Mutating a minibinder against a DUF4265 domain-containing protein

The target is a DUF4265 domain-containing protein.

Target sequence: MMNVPAIQRVIASIKGELPETQDLGFNMGVYVYPTELGLPDHSGRNLPWVACVGGHAYVLETGCPFEQATQEDPDEIEHVAQLYLGLSDEQADALFFDLPVGLSLEWIPVDHMIEVLERLIQTGDVLWFEGESHIAA

Starting binder sequence: SRRKERIEEALELILGDGTILKEIKQAKSDKEIEELIERFVNKHGYVFLYQDIVELRELVKANQ

A model of the two together, with the target as the first chain:
Amino acid sequence: MMNVPAIQRVIASIKGELPETQDLGFNMGVYVYPTELGLPDHSGRNLPWVACVGGHAYVLETGCPFEQATQEDPDEIEHVAQLYLGLSDEQADALFFDLPVGLSLEWIPVDHMIEVLERLIQTGDVLWFEGESHIAA
Amino acid sequence: SRRKERIEEALELILGDGTILKEIKQAKSDKEIEELIERFVNKHGYVFLYQDIVELRELVKANQ
């Protein structure tokens, strides 16, 4: 069952509004990783650590220091994130794995990610682009 | 896991394509290999995190 409060905490986390993750920026191209060794922080704060949605969920659930989280198995990060957010396999697949062609993960703005997560809360579906519902499965 | 299944699917595509394998062999850096792999898998409908592209690079090297 979808965990709306947890999803809302992840939204706050990538916006930089939570003390637990105040030094953790946002980039969908990495799980939890130092900015110097990976990809830039798109939250606009140029923080030394970045994470995708899954990484933010993982850190919020576990309370793990970033240095420890960056050593974690990506499969474990994704599993913990799915459980924390209460996502079905289909929702997790759409959010983490079966991403639409043309999506450039390393360049997704924070505002766009927030829109996707808010739409997930409102509809139960992961829709990366407005108007994508016209493509039937 | 779903992640490992997708990585294995992409690996099979790469190992079955002589053109990309030739380009990878001619690449001068790990970063160039990463860019080749990312472009190739995107053409095949896969979008991976950067960290998963790095894992795929290592798997290609291990299987050549």
């Amino acid at each position: 069952m979808m965990n709306v409060p947890a999803i809302q905490r992840v939204i706050a986390s990538i916006k930089g509004e939570l003390p637990e993750t105040q030094d953790l920026g946002f980039n969908m191209g990495v799980y939890v990783y130092p900015t110097e060794l990976g990809l830039p922080d798109h939250s606009g704060r140029n923080l030394p650590w970045v994470a995708c949605v899954g990484g933010h969920a993982y850190v919020l659930e576990t309370g793990c220091p970033f240095e420890q989280a960056t050593q974690e198995d990506p499969d474990e990060i994704e599993h913990v994130a799915q459980l924390y957010l209460g996502l079905s396999d289909e929702q997790a697949d759409a959010l983490f794995f079966d991403l639409p062609v043309g999506l450039s993960l390393e360049w997704i703005p924070v505002d766009h990610m927030i829109e996707v997560l808010e739409r997930l809360i409102q509809t139960g579906d992961v829709l990366w682009f407005e108007g994508e519902s016209h493509i039937a499965a | 896991s779903r992640r490992k299944e997708r990585i294995e699917e992409a690996l099979e595509l790469i190992l079955g394509d002589g053109t990309i394998l030739k380009e990878i062999k001619q690449a001068k850096s790990d970063k160039e290999i990463e860019e080749l792999i990312e472009r190739f898998v995107n053409k095949h409908g896969y979008v991976f995190l950067y960290q998963d592209i790095v894992e795929l690079r290592e798997l290609v090297k291990a299987n050549q």

All structures and binding effects here are inferred by computation, not measured.

Design 1. What do p.Arg6Leu in the binder's first helix, p.Val47Ser in a loop and p.Asp52Ser in its fourth helix do together?

Result: Predicted affinity falls below that of the starting binder, our first baseline. Originally, Arg6 hydrogen-bonds to the backbone of target Phe97, Val47 touches target Leu99 and Leu105, and Asp52 hydrogen-bonds to target Tyr31. The variant cannot be placed reliably, so its contacts are unknown.

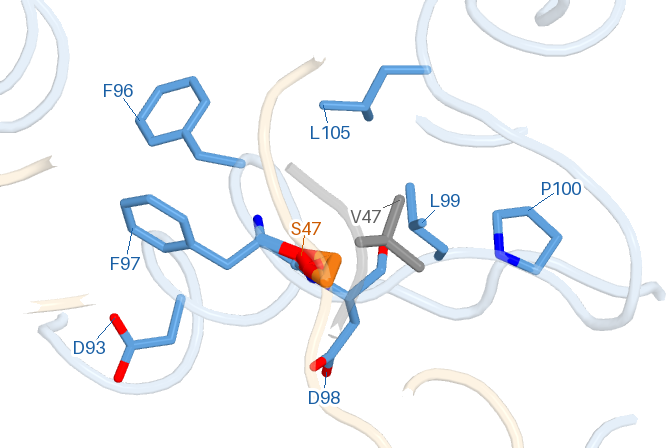
The site of p.Val47Ser, with the old side chain gray, the new one orange and target residues, including Leu99 and Leu105, blue. Each close-up shows one of several predicted models, with close polar atoms joined by dashes; the description keeps to bonds found in a majority of the models.

Design 2. What happens when p.Arg6Glu reverses a charge?

Result: Computed binding goes down sharply, leaving no dependable pose. Glutamate cannot donate arginine's hydrogen bond to target Phe97, and nearby target Asp98 may repel it.

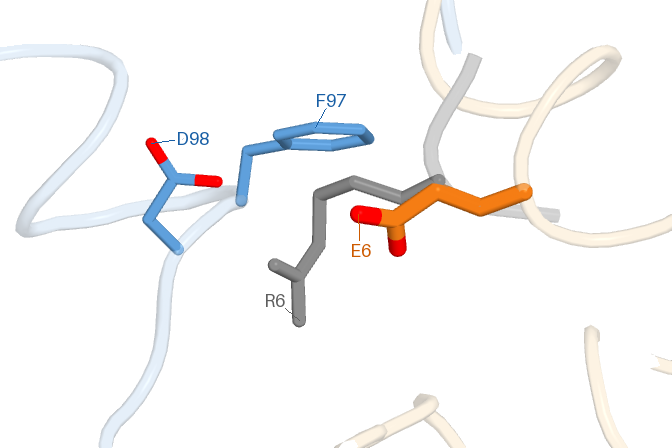
Mutation p.Arg6Glu beside target Phe97 and Asp98.

Design 3. How do p.Arg6Leu and p.Val47Ser fare with p.Gln51Glu in the fourth helix?

Result: They come out far behind in the prediction, with placement uncertain. The baseline's Gln51 hydrogen-bonds to the backbone of target Tyr31. A charged side chain lacking the amide may suit that spot poorly, but its effect is not isolated.

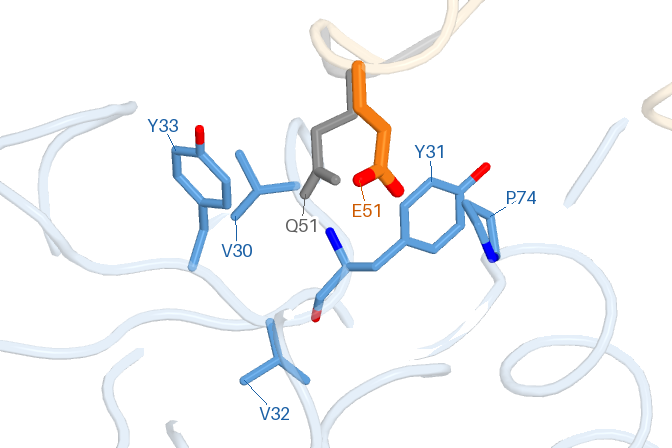
Mutation p.Gln51Glu, overlaid on the baseline pose, near target Tyr31 and Tyr33.

Design 4. What does the loop mutation p.Leu49His do?

Result: Predicted affinity rises, and this becomes the baseline. Like leucine, histidine lies against target Gly29, Val30, Tyr31 and Leu105, while binder Tyr50 gains contact with target Tyr33. A polar side chain may better suit the target backbone around it.

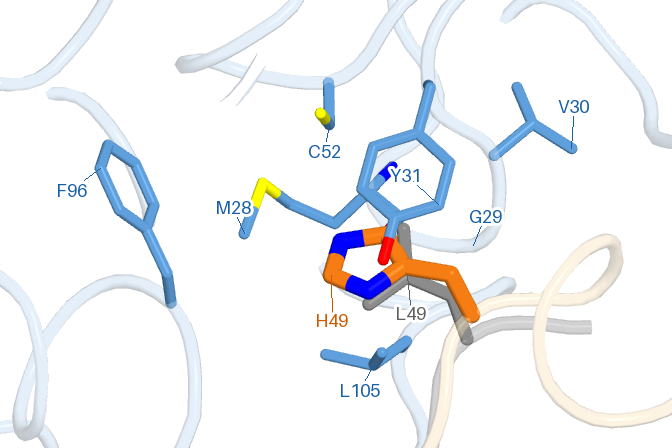
Mutation p.Leu49His among target Gly29, Val30, Tyr31 and Leu105.

Design 5. What if p.Arg6Leu and p.Val47Ser accompany p.His49Lys?

Result: The trio is superior by the score, and all three enter the baseline. Lys49 adds a hydrogen bond to the backbone of target Phe96 and trades contact with target Leu105 for Cys52. Leu6 still touches target Phe97, without arginine's hydrogen bond or its salt bridge to target Asp98. Ser47 keeps valine's partners.

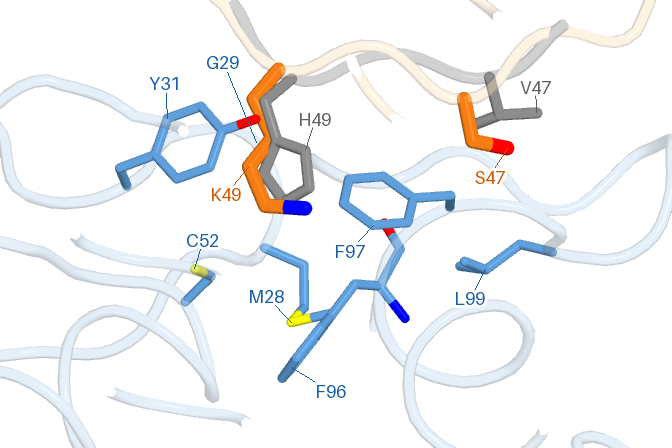
Mutations p.His49Lys and p.Val47Ser near target Cys52, Phe96 and Leu99.

Design 6. What does the reversal p.Lys49His do alone?

Result: It is predicted to weaken binding. Histidine reaches target Phe97 and Leu105 but gives up the bond to Phe96, and binder Ser47 loses target Leu99. Lysine's backbone bond may be worth more than the added packing.

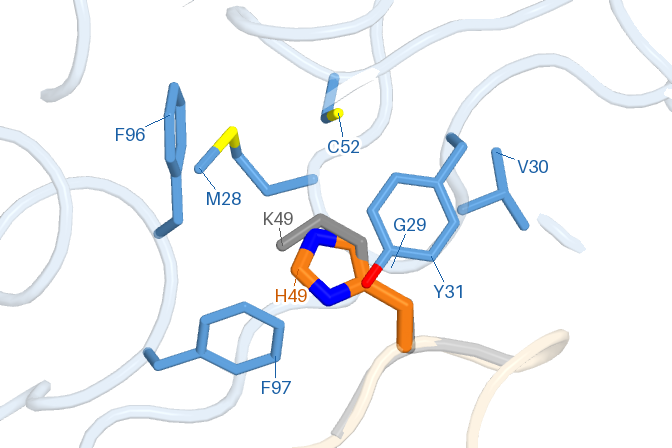
Mutation p.Lys49His near target Tyr31, Phe96 and Phe97.

Design 7. How does p.Arg3Lys, which keeps a positive charge in the first helix, compare?

Result: Predicted affinity falls steeply. Arg3 forms a salt bridge with target Asp75 and rests against Pro74, Glu78 and Phe97. Lysine pairs with target Glu78 instead, and binder Lys49 switches its bond from target Phe96 to Met28. Arginine's reach and flat tip probably matter beyond its charge.

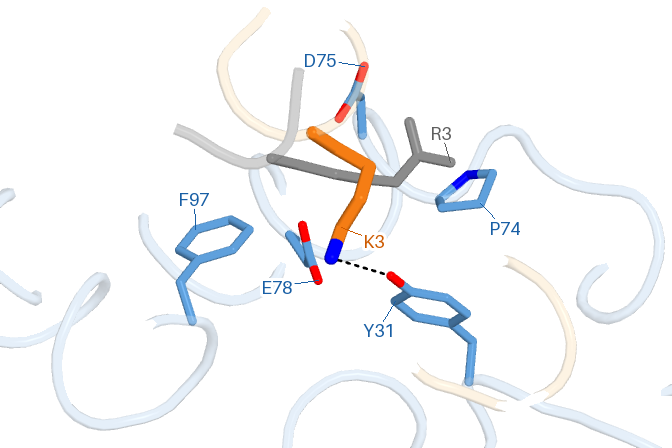
Mutation p.Arg3Lys among target Asp75, Glu78 and Phe97.

Design 8. What comes of the loop mutations p.Ala27Gly, p.Ser29Thr and p.Lys49His?

Result: Computed binding goes down. Binder positions 27 and 29 have no consistent target partner before or after. His49 bonds to the backbone of target Met28 in place of Phe96, and the outcome resembles that of histidine alone.

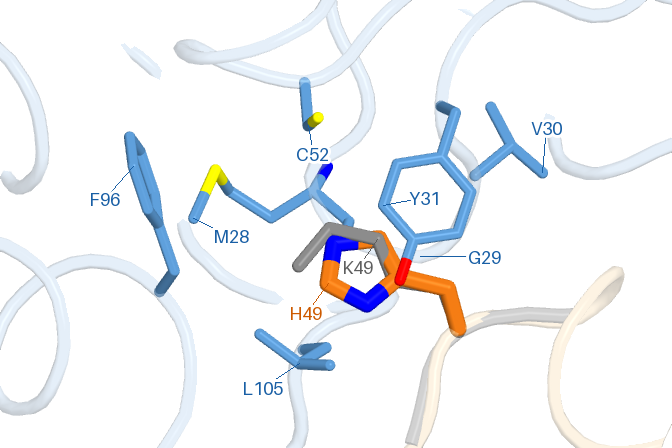
Mutation p.Lys49His near target Met28 and Phe96.

Design 9. What about p.Arg2Tyr and p.Leu6Lys in the first helix, with p.Gln51Phe?

Result: This design is far inferior by the score. Tyr2 reduces a salt bridge with target Asp98 to a hydrogen bond, and Lys6 loses leucine's contact with target Phe97. Phe51 meets target Tyr33 but cannot make glutamine's bonds to the backbone of Tyr31 and Val32. Any of these could contribute.

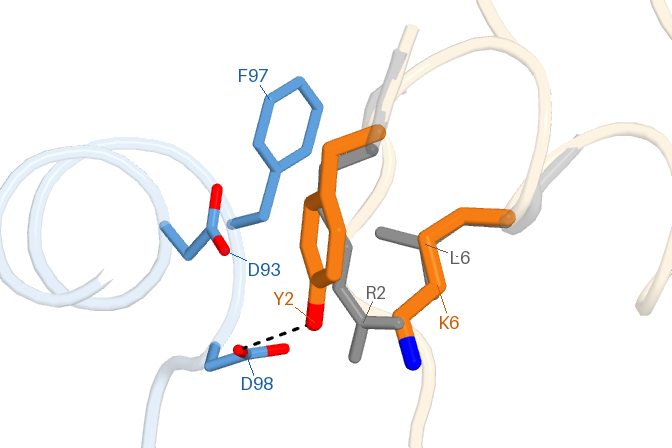
Mutations p.Arg2Tyr and p.Leu6Lys beside target Asp93, Phe97 and Asp98.

Design 10. What is the effect of p.Asp52Trp?

Result: It is predicted to weaken binding greatly. Tryptophan keeps a hydrogen bond to target Tyr31 and adds contact with Phe97, yet binder Gln51 loses its bond to the Tyr31 backbone and binder Lys49 shifts from target Phe96 to Met28. The bulky ring may displace its neighbors.

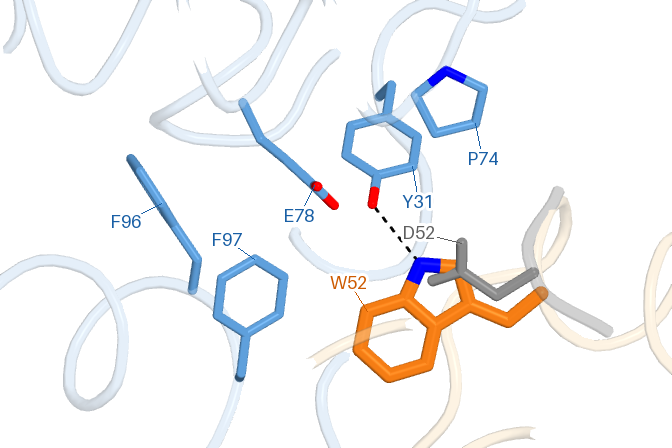
Mutation p.Asp52Trp near target Tyr31 and Phe97.

Design 11. How do p.Ser1Tyr at the binder's tip, p.Ser47Pro and p.Asp52Ile perform?

Result: They finish far behind in the prediction, without a trustworthy complex. Ser1 only grazes target Asp75 in the baseline. Proline might distort the loop, and isoleucine cannot make aspartate's bond to target Tyr31, but the causes cannot be separated.

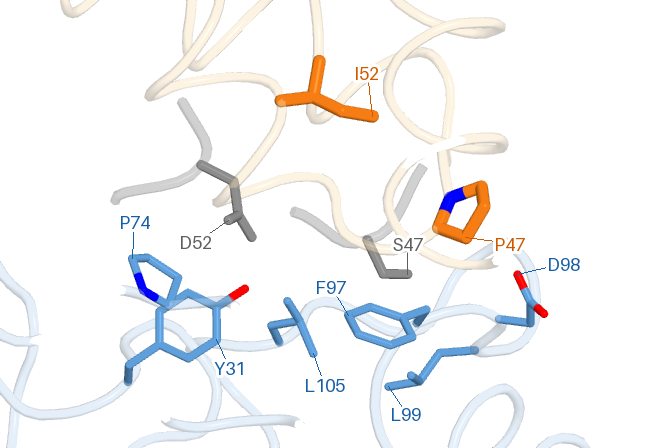
Mutations p.Ser47Pro and p.Asp52Ile, overlaid on the baseline pose, near target Tyr31, Leu99 and Leu105.

Design 12. What follows from p.Arg2Val, p.Arg3Met and p.Lys49Arg?

Result: Computed binding goes down a long way. The first helix loses its salt bridges to target Asp98 and Asp75, including the one from binder Lys4. Arg49 bonds to the backbone of target Met28 and Phe96 and pairs with Glu78, apparently too little to compensate.

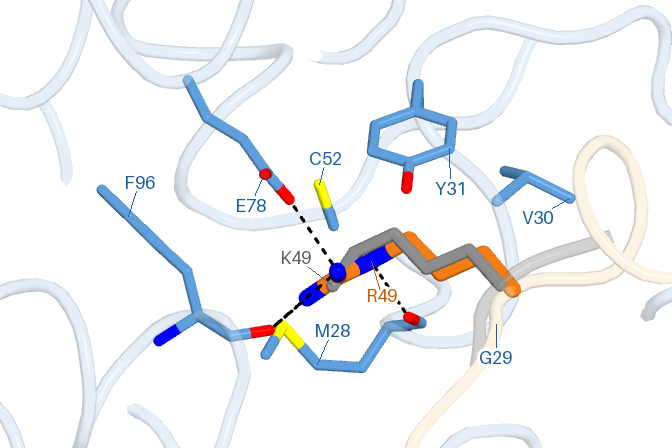
Mutation p.Lys49Arg among target Met28, Glu78 and Phe96.

Design 13. What if p.Leu6Phe joins p.Phe48Gln in the loop and p.Tyr50Phe in the fourth helix?

Result: Predicted affinity falls sharply. Phe6 keeps contact with target Phe97, Gln48 gains it, and Phe50 retains tyrosine's partners. Binder Ser47 does lose target Leu99 and Leu105, but the contacts do not clearly explain so large a drop.

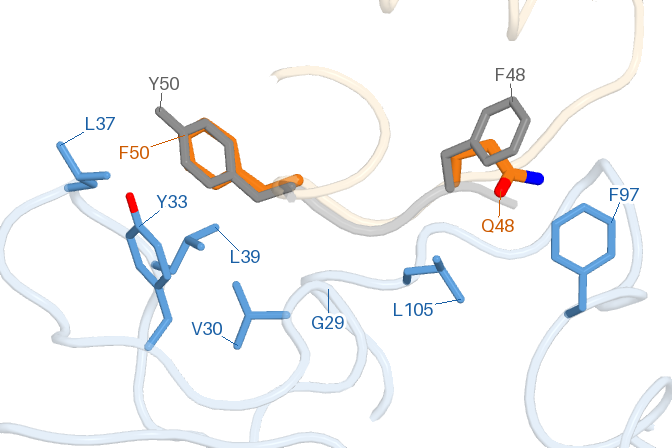
Mutations p.Tyr50Phe and p.Phe48Gln near target Tyr33, Leu37 and Phe97.

Design 14. How does the binder respond to p.Arg3Pro, third-helix p.Glu38Leu and p.Asp52Ser?

Result: It is much inferior by the score, and its position is unresolved. Leu38 removes a negative charge near target Glu106, but proline cannot pair with target Asp75 and may disturb the helix. Ser52 may be too short to reach target Tyr31.

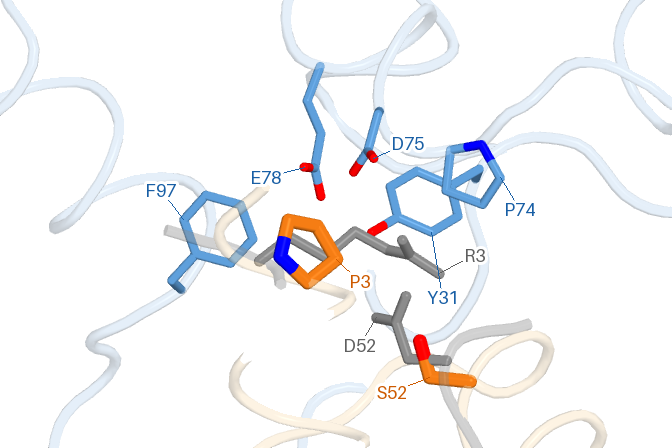
Mutations p.Arg3Pro and p.Asp52Ser near target Tyr31 and Asp75.

Design 15. What does p.Asp52Leu do by itself?

Result: Computed binding goes down steeply, and no reliable arrangement emerges. Leucine resembles aspartate in shape but cannot hydrogen-bond to target Tyr31, suggesting that this position needs polarity.

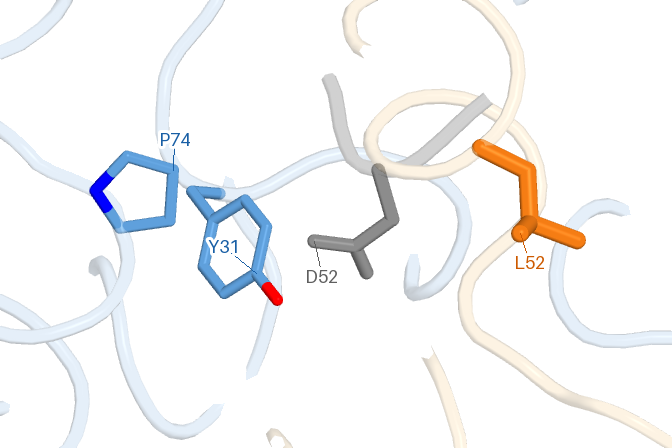
Mutation p.Asp52Leu, overlaid on the baseline pose, beside target Tyr31 and Pro74.

Design 16. What happens with p.Glu38Lys, p.Lys49His and p.Asp52Asn?

Result: The design comes out ahead in the prediction and becomes the baseline. Lys38 turns a likely repulsion from target Glu106 into a salt bridge, Asn52 keeps the bond to target Tyr31, and binder Ser47 gains one to the backbone of target Leu105. His49 gives up the bond to target Phe96 and is unfavorable alone, so the gain probably comes from one or both of the other mutations.

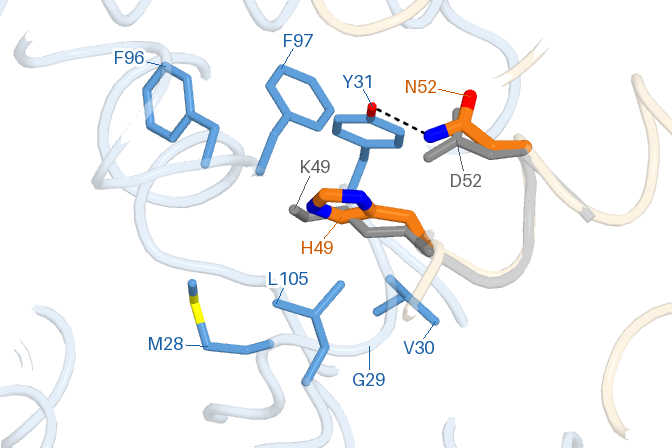
Mutations p.Lys49His and p.Asp52Asn near target Tyr31, Phe97 and Leu105.

Design 17. How do p.Arg2Asn, p.Lys38Arg and p.Phe48Val compare?

Result: They are predicted to weaken binding substantially. Asn2 hydrogen-bonds to target Asp93 but loses the bridge to Asp98, and Arg38, although positive, does not hold target Glu106. Val48 merely brushes target Leu105, whose backbone bond with binder Ser47 disappears.

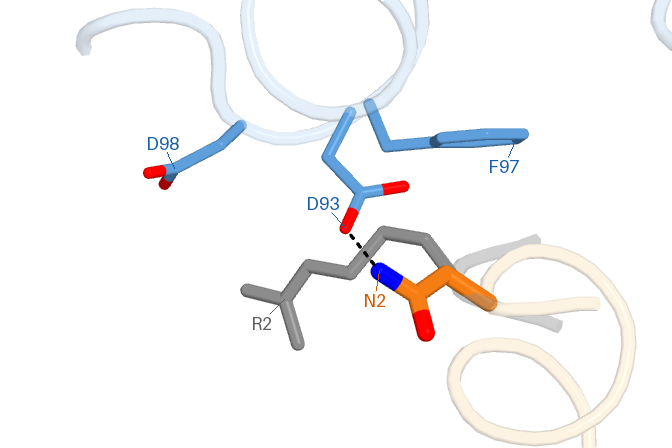
Mutation p.Arg2Asn beside target Asp93, Phe97 and Asp98.

Design 18. What does p.Arg2Lys change?

Result: Predicted affinity falls. Lysine still rests against target Asp93 and Phe97 but forms no salt bridge with Asp98, perhaps because it is shorter than arginine.

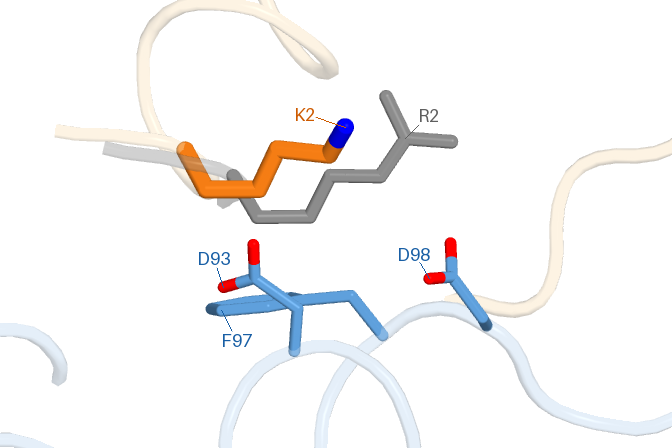
Mutation p.Arg2Lys beside target Asp93, Phe97 and Asp98.

Design 19. What do p.Ser1Arg, p.Ser47Tyr and p.Tyr50Ile do together?

Result: They come out far behind in the prediction. Arg1 finds no lasting partner, and Tyr47 loses serine's bond to target Leu105. Ile50 keeps the backbone bond to target Gly29 but exchanges target Tyr33 and Leu37 for Val30, Gly38 and Leu39. No single mutation can be blamed.

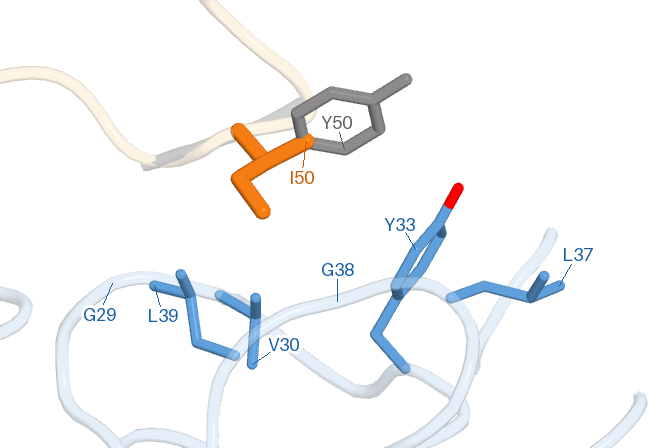
Mutation p.Tyr50Ile among target Gly29, Tyr33, Leu37 and Leu39.

Design 16 is the best overall, far ahead of the start in the prediction and with a confidently modelled interface. It carries p.Arg6Leu, p.Glu38Lys, p.Val47Ser, p.Leu49His and p.Asp52Asn.

Final binder sequence: SRRKELIEEALELILGDGTILKEIKQAKSDKEIEELIKRFVNKHGYSFHYQNIVELRELVKANQ

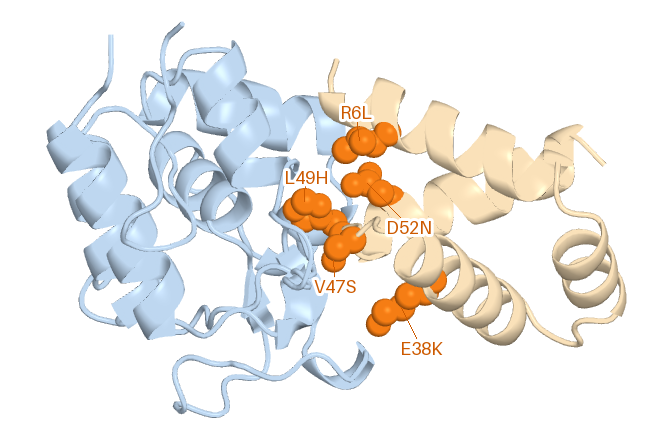
The final complex, with the target pale blue, the binder pale orange and side chains that differ from the start as orange spheres.

The predictions favor a positively charged first helix, with Arg2 and Arg3 pairing with target Asp98 and Asp75 and joining binder Leu6 around target Phe97. Binder Lys4 and Lys38 add salt bridges to target Asp75 and Glu106. They also favor hydrogen bonds to the target's backbone from binder Ser47, Gln51 and the main chain of Tyr50, though these positions change only in combinations. Binder position 49 suits histidine or lysine, with lysine ahead in the one direct comparison, and position 52 suits a compact polar partner for target Tyr31, aspartate or asparagine. The predictions argue against replacing binder Arg2 or Arg3, even with lysine, against a negative charge at position 6, and against bulky or hydrophobic side chains at position 52.